A nanobody interface with an AIR9-like A9 domain-containing protein

Target, a Malpighiales protein or one domain of it: MCHAKSVVEDDPLPAIVGLQIIGTAKPGKEVCATGYCTNGTTSCKFAWLRGSDVSSMDYVEGADKASYEITEDDINMYLAVEVKPIDSRARQGQAERIFANDRRKINHQV

Starting nanobody (VHH): QVQLVESGGGLVQAGGSLRLSCAASGSFLSLFLMGWYRQAPGKQRELVAAISIDGSAIYADSVKGRFTLSRDNAKNTVYLQMNSLKPEDTAVYYCNVGQTPKYWGQGTQVTVSS

Here is the predicted structure of the unmutated complex.
């Protein structure tokens, strides 16, 4: 006998699918998180992270928008965004994280 | 299954203004990103402006300071206010939802004469 039910919930938590970063990842330019809202997501919380090592990132203070302006403080650093989906009942889904610049450090604009 | 309806294009003299709108409908109610791309004859489609679910926006350098993007999340509608138009802005403007060319509108022609 098959297991009685798939555990696919009738009321799944909000989720983001296909998280990406668009825009030019150079100092003086802007990047923006993008993706698809699913499972009733109505808003998102954003946090940007930066670090010299992909395994050890720190949150950038005050960077809580979908868009991020790259500055000289980002040079020679990895940059990532973390996105937490939220639905109309204020339930939070799993945070998703992705690196800017194809997981390469931000370069000088020469 | 997303449907996009662009409107507001037309012929305008240099220095003039136009306001484009794009209404999205379909199975994705809360669109993460909405934006405008444009394509001039013989050129590749390029990003003009995009606005995220939180209202933050990015702009191509060539339009910064002249174009303003806004969105109404309740209506899944995005608006592009284009001021100080130049002949170089002449193109078909396409609305898009998401970061890839998965859902495109039919486009609206913007022609800026000198």
């Amino acid at each position: 006998m098959c297991h009685a039910k798939s555990v696919v919930e009738d009321d799944p938590l909000p989720a983001i699918v296909g998280l990406q970063i668009i825009g030019t990842a150079k100092p003086g330019k802007e990047v923006c998180a993008t993706g698809y809202c699913t499972n009733g997501t109505t808003s998102c919380k954003f946090a940007w992270l930066r670090g010299s090592d992909v395994s050890s990132m720190d949150y950038v203070e005050g960077a809580d928008k979908a868009s991020y302006e790259i500055t000289e403080d980002d040079i020679n650093m990895y940059l990532a965004v973390e996105v937490k989906p939220i639905d109309s009942r204020a339930r939070q889904g799993q945070a998703e994280r992705i690196f800017a610049n194809d997981r390469r450090k931000i370069n000088h604009q020469v | 299954q997303v449907q996009l309806v662009e409107s507001g294009g037309g012929l305008v003299q240099a220095g003039g203004s136009l306001r484009l709108s794009c209404a999205a409908s379909g199975s994705f109610l809360s669109l993460f990103l909405m934006g405008w791309y444009r394509q001039a004859p013989g050129k590749q489609r390029e990003l003009v402006a995009a606005i995220s679910i939180d209202g933050s926006a990015i702009y191509a350098d060539s339009v910064k300071g002249r174009f303003t993007l806004s969105r109404d999340n309740a209506k899944n509608t995005v608006y592009l206010q284009m001021n100080s138009l130049k002949p170089e802005d002449t193109a078909v403007y396409y609305c898009n939802v998401g970061q890839t060319p998965k859902y495109w509108g039919q486009g609206t022609q913007v022609t800026v004469s000198s």

The site lies mainly on the target's strands. In the starting model, Phe32 of the binder's CDR1 rests among target Ile16, Ala33, Thr34, Gly35, Cys37, Phe46 and Val83. CDR2 stretches from target Phe46 to Ile22, CDR3 reaches target Gln20, Ile22 and Thr34, and framework Asp61 and Lys64 form salt bridges with target Lys29 and Glu30. Numbering is sequential along each chain rather than by an antibody scheme.

All structures and outcomes here are computational predictions, not laboratory measurements. Each design is built on, and compared with, the current lead, initially the starting nanobody.

1. The first design has phenylalanine in place of both Ile58, which lies against target Ile22, Glu30, Val31 and Cys32, and Thr100, which grazes target Tyr36. The pair is predicted to be severely damaging. No reliable complex emerges; a ring may be too bulky at position 58, though either change could be responsible.

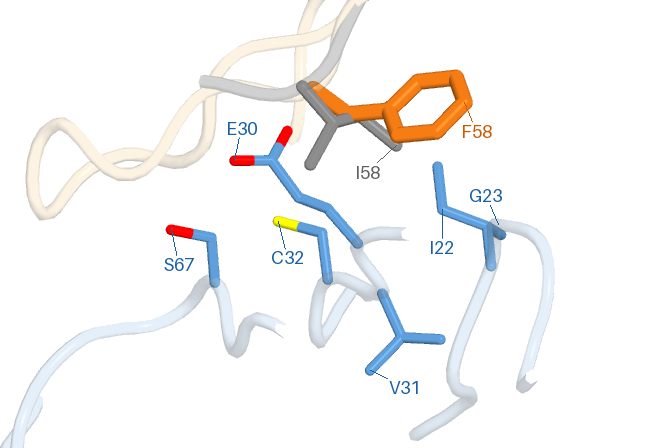
Phenylalanine in place of Ile58 near target Ile22, Glu30 and Cys32, with the old side chain gray, the new one orange and target residues blue. Each close-up shows one of several predicted models, with close polar atoms joined by dashes; a bond that most other predictions lack is treated as absent in the text.

2. Leucine goes in place of Ile53, which contacts target Phe46, and threonine in place of Ser56, which hydrogen-bonds to the backbone of target Ser67. Proline replaces Gly98, which skims target Thr34 and Tyr36. This design badly underperforms in silico. Its placement is uncertain, and proline's restricted backbone is one possible cause.

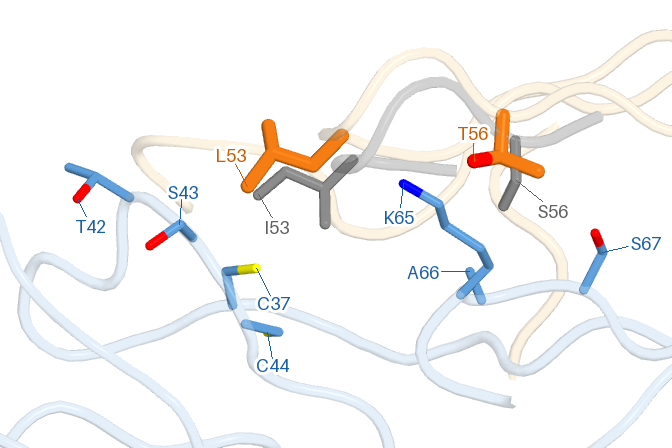
Leucine in place of Ile53 and threonine in place of Ser56, near target Cys44, Ala66 and Ser67.

3. Lysine takes the place of Ser30, which touches target Cys37 and hydrogen-bonds to the Thr41 backbone, and leucine that of Phe32, in the patch around target Phe46. The changes are predicted to be tolerated, without displacing the lead. Leu32 keeps much of the patch, losing target Ile16 and Val83 but reaching Cys44. New backbone hydrogen bonds, from Lys30 to target Cys37 and Leu32 to target Gly35, may offset the loss of those made by binder Asp54 and Ser56.

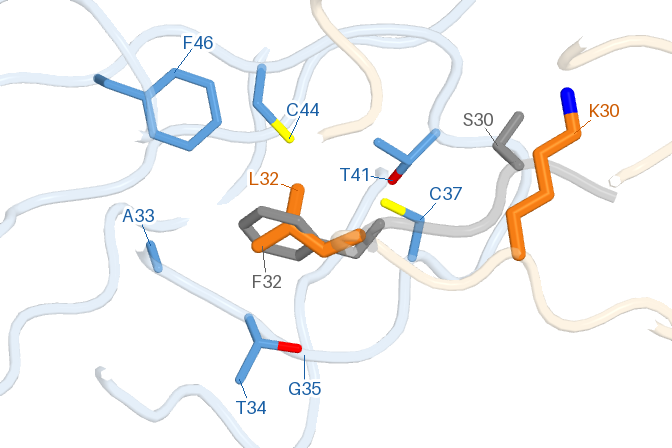
Lysine in place of Ser30 and leucine in place of Phe32, near target Gly35, Cys37 and Phe46.

4. Here phenylalanine stands in place of Ile53, the neighbor of target Phe46, and glycine in place of Gln99, which meets target Gln20, Ile22 and Thr34. Threonine replaces Lys102, which has no lasting contact. The combination underperforms in silico. Phe53 lies against target Ser43 and Cys44 instead, Gly99 hydrogen-bonds to target Gln20, and Thr102 brushes the surface. Binder Ser30 loses its hydrogen bond and Asp54 leaves target Phe46, losses that new contacts with target Tyr36 apparently cannot repay.

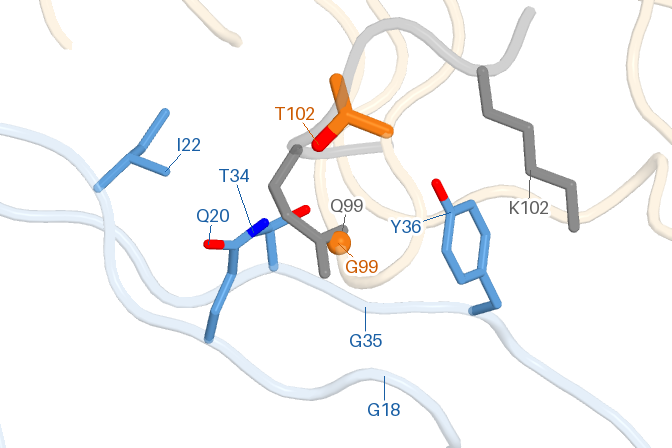
Glycine in place of Gln99 and threonine in place of Lys102, near target Gln20, Thr34 and Tyr36.

5. Alanine is put in place of Leu33, which covers target Ile22 and Thr34, and histidine in place of Asp54, which touches target Phe46 and hydrogen-bonds to the Ala66 backbone. Heavy damage is predicted. The nanobody has no dependable position, perhaps through lost nonpolar surface, a disrupted hydrogen bond, or both.

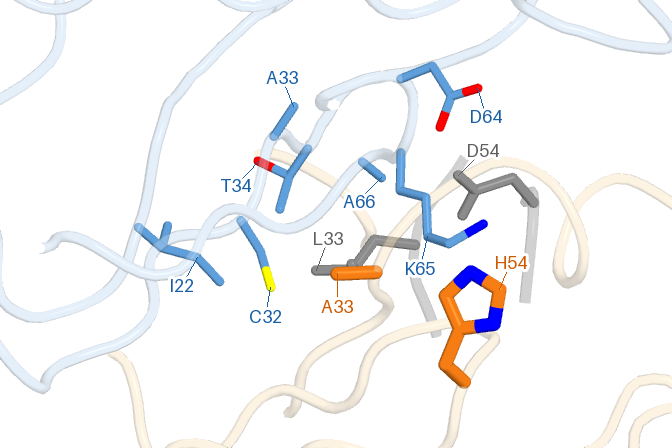
Alanine in place of Leu33 and histidine in place of Asp54, near target Ile22, Thr34 and Ala66.

6. This design has serine in place of Leu29, lysine in place of Pro101 and asparagine in place of Lys102; none of the old residues contacts the target consistently. It outperforms the lead in silico, and all three changes are carried forward. Ser29 now meets target Cys37, the other two stay clear, and binder Gln99 leaves target Gln20. A smaller residue may let CDR1 settle closer, but the contributions cannot be separated.

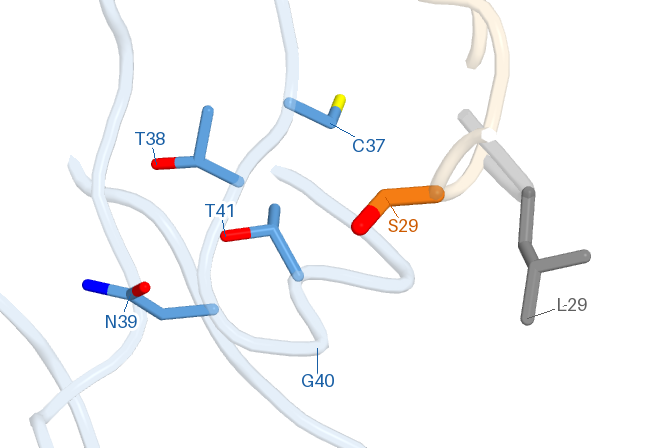
Serine in place of Leu29, near target Cys37, Gly40 and Thr41.

7. Serine comes in place of Ile58, which rests on target Ile22, Glu30 and Cys32, and asparagine in place of Thr100, now just touching target Gly18. The design falls far below the lead in silico. No trustworthy arrangement is found, plausibly because serine cannot cover the nonpolar surface that isoleucine does.

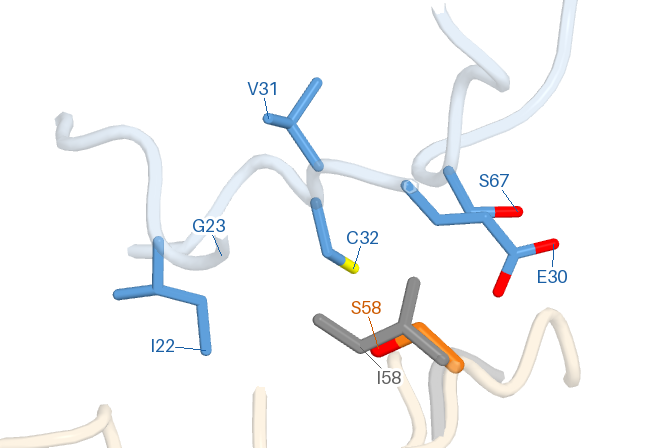
Serine in place of Ile58, near target Ile22, Val31 and Cys32.

8. Tyrosine is tried in place of Ile58, on that same surface, with threonine in place of Gln99, which contacts target Thr34. Together they are predicted to be highly damaging. The complex is again unresolved. Similar results with small and aromatic replacements suggest that position 58 needs a particular size and shape, although each comes with a second change.

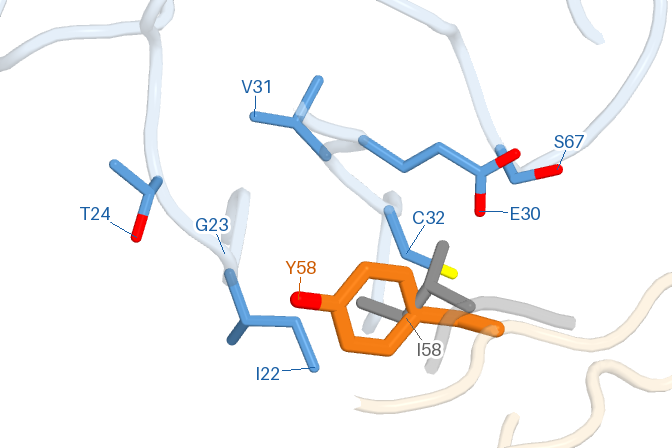
Tyrosine in place of Ile58, near target Ile22, Glu30 and Cys32.

9. The only change is glycine in place of Gln99, whose side chain lies by target Thr34. The design underperforms in silico. Gly99 merely brushes target Ile22 and Thr34, so the likely cost in this setting is a lost contact or a looser CDR3.

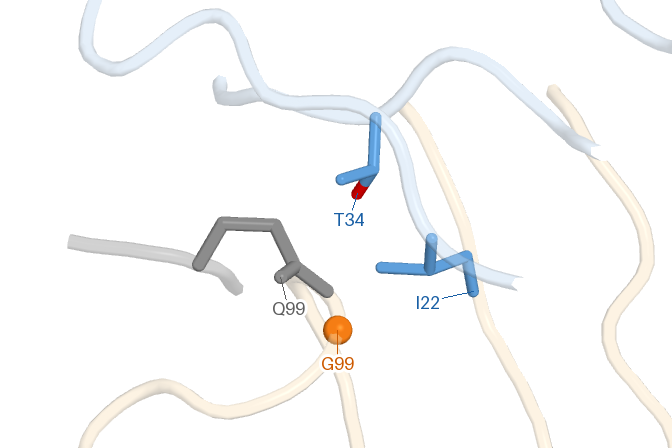
Glycine in place of Gln99, near target Ile22 and Thr34.

10. Leucine appears in place of Phe32, in the patch around target Phe46, with glutamine in place of Ser56, which hydrogen-bonds to the backbone of target Ala66 and Ser67. The result is level with the lead in silico, and neither change is kept. Leu32 again gives up target Ile16 and Val83 while hydrogen-bonding to the Gly35 backbone, and Gln56 only skims target Lys65 and Ser67. Backbone bonds from binder Ser29 and Ser30 to target Cys37 may compensate.

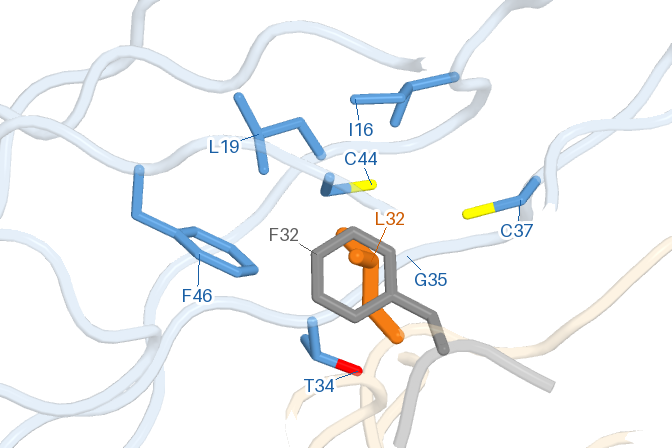
Leucine in place of Phe32, near target Gly35, Cys37 and Phe46.

11. Asparagine is introduced in place of Gly98, which has no persistent target contact. The change is predicted to be advantageous and joins the lead. Asn98 lightly touches target Gln20, Thr34 and Gly35. Such faint contacts hardly explain the gain; asparagine may also steady the loop.

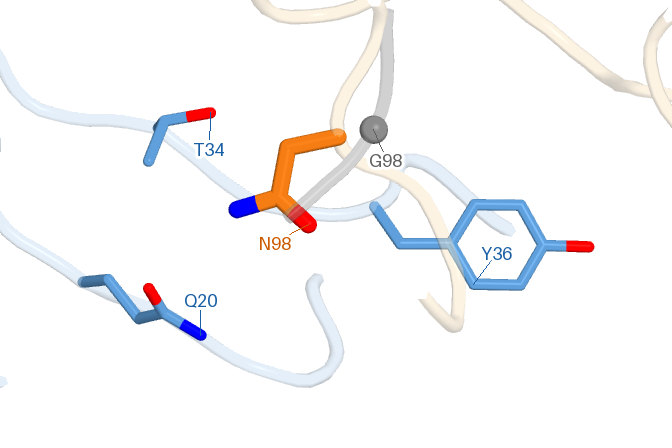
Asparagine in place of Gly98, near target Gln20, Thr34 and Tyr36.

12. This design carries isoleucine in place of Leu31, which makes no regular contact, and glycine in place of Gln99, now against target Tyr36. It outperforms in silico and becomes the current lead. Ile31 stays clear and Gly99 grazes target Thr34. The backbones of binder Asn98 and Tyr59 gain hydrogen bonds to target Thr34 and Glu30 respectively, while binder Ser29, Ser30 and Thr100 each shed a contact. Since Gly99 alone was unfavorable earlier, its flexibility may help only beside Asn98, or the benefit may come from Ile31.

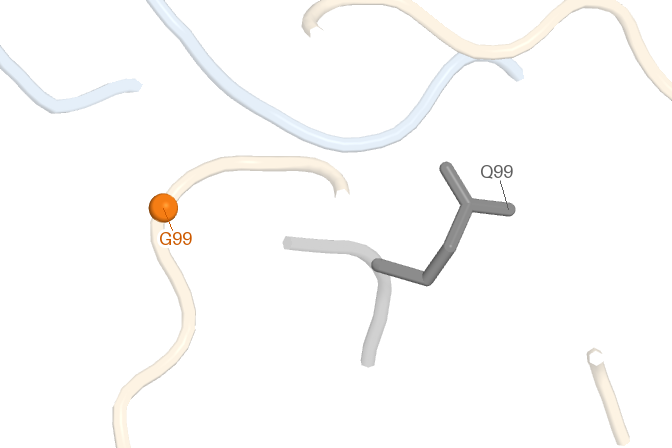
Glycine in place of Gln99, with no target residue near enough to be drawn.

13. Isoleucine goes in place of Phe32, in its nonpolar patch, and arginine in place of Ile53, which contacts target Cys44 and Phe46. Threonine replaces Ser56, which touches target Lys65 and bonds to the Ala66 and Ser67 backbone. The set is predicted to be very damaging. No convincing complex forms; a charge against nonpolar residues is one plausible cause.

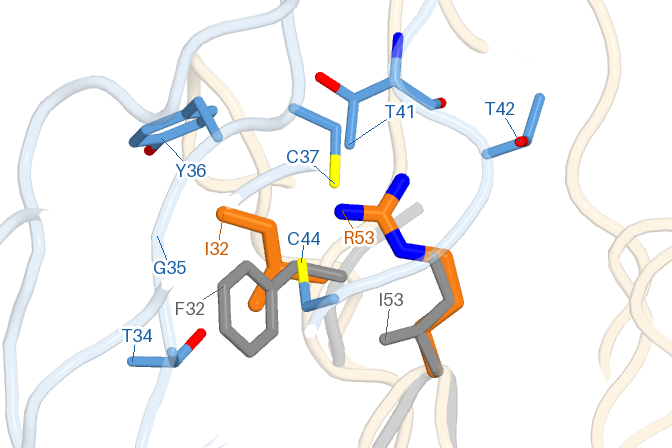
Isoleucine in place of Phe32 and arginine in place of Ile53, near target Gly35, Cys37 and Cys44.

14. Phenylalanine is used in place of both Ala50, which brushes target Ile22, and Asp54, which meets target Phe46 and Ala66. Tryptophan replaces Ser56, the partner of target Lys65, Ala66 and Ser67. The design underperforms by a wide margin in silico. Its binding mode is undefined, probably because the rings crowd CDR2 and remove its polar contacts.

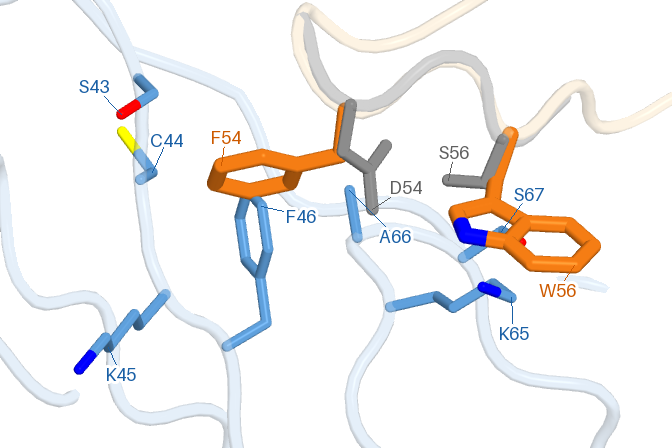
Phenylalanine in place of Asp54 and tryptophan in place of Ser56, near target Phe46, Ala66 and Ser67.

15. Tryptophan stands in place of Phe32, in the patch around target Phe46, aspartate in place of Ala50, near target Ile22, and threonine in place of Ser56, bonded to target Ala66 and Ser67. Severe damage is predicted. The model cannot place the nanobody reliably. An oversized ring or a buried charge could be responsible, as could Thr56, present only in designs that fare this poorly.

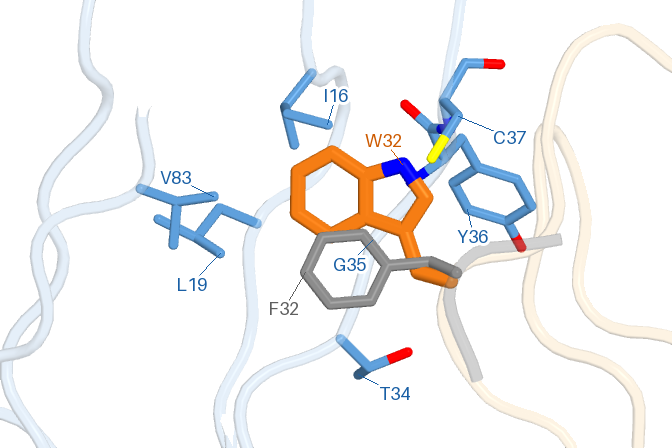
Tryptophan in place of Phe32, near target Ile16, Cys37 and Val83.

16. Alanine is put in place of Ser52, which lightly touches target Cys32, Ala33, Phe46 and Ala66, and leucine in place of Asp54, which contacts target Phe46 and bonds to the Ala66 backbone. The pair greatly underperforms in silico. No settled orientation results, suggesting that this turn relies on polar side chains for its shape or attachment.

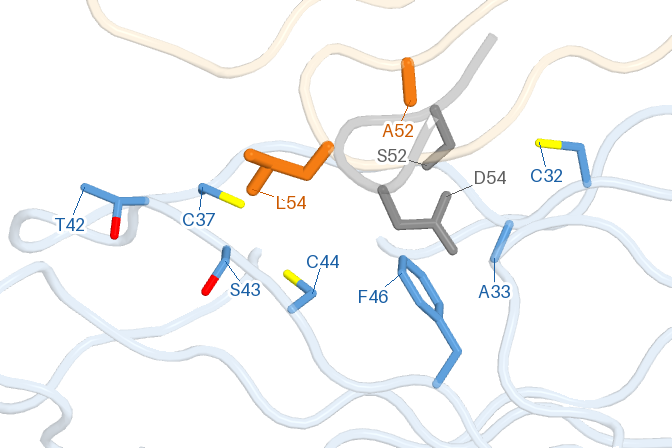
Alanine in place of Ser52 and leucine in place of Asp54, near target Ala33, Cys44 and Phe46.

The best overall is design 12, which carries Ser29, Ile31, Asn98, Gly99, Lys101 and Asn102. It far outperforms the starting nanobody in silico, with a confidently predicted interface.

Final nanobody: QVQLVESGGGLVQAGGSLRLSCAASGSFSSIFLMGWYRQAPGKQRELVAAISIDGSAIYADSVKGRFTLSRDNAKNTVYLQMNSLKPEDTAVYYCNVNGTKNYWGQGTQVTVSS

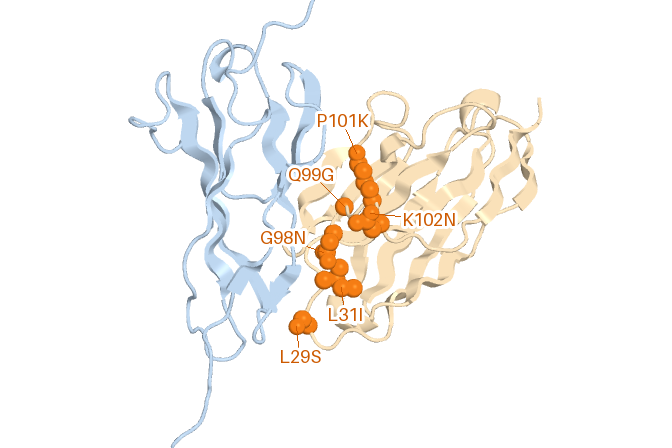
The whole final complex, with the target pale blue, the binder pale orange and side chains that differ from the start as orange spheres.

For this target, the predictions favor a nonpolar core with polar edges. Binder position 32 suits phenylalanine, or leucine, against target Cys37 and Phe46. Leu33 and Ile58 cover target Ile22, while Ile53 meets target Cys44 and Phe46. Around them, binder Ser30, Asp54 and Ser56 hydrogen-bond to the target backbone, although designs with Lys30 or Gln56 are tolerated, and Asp61 and Lys64 match the charges of target Lys29 and Glu30.

The modelled gains come from the periphery: asparagine at binder position 98, which ends up bonded to target Thr34 and Gly35, and, as parts of combinations, serine at 29 and context-dependent glycine at 99. The predictions argue against aromatic rings in CDR2, replacing Asp54 or Ile58, shrinking Leu33, and adding charge at binder positions 50 or 53. Each of these warnings rests on designs with several changes, so it is less certain for any one residue.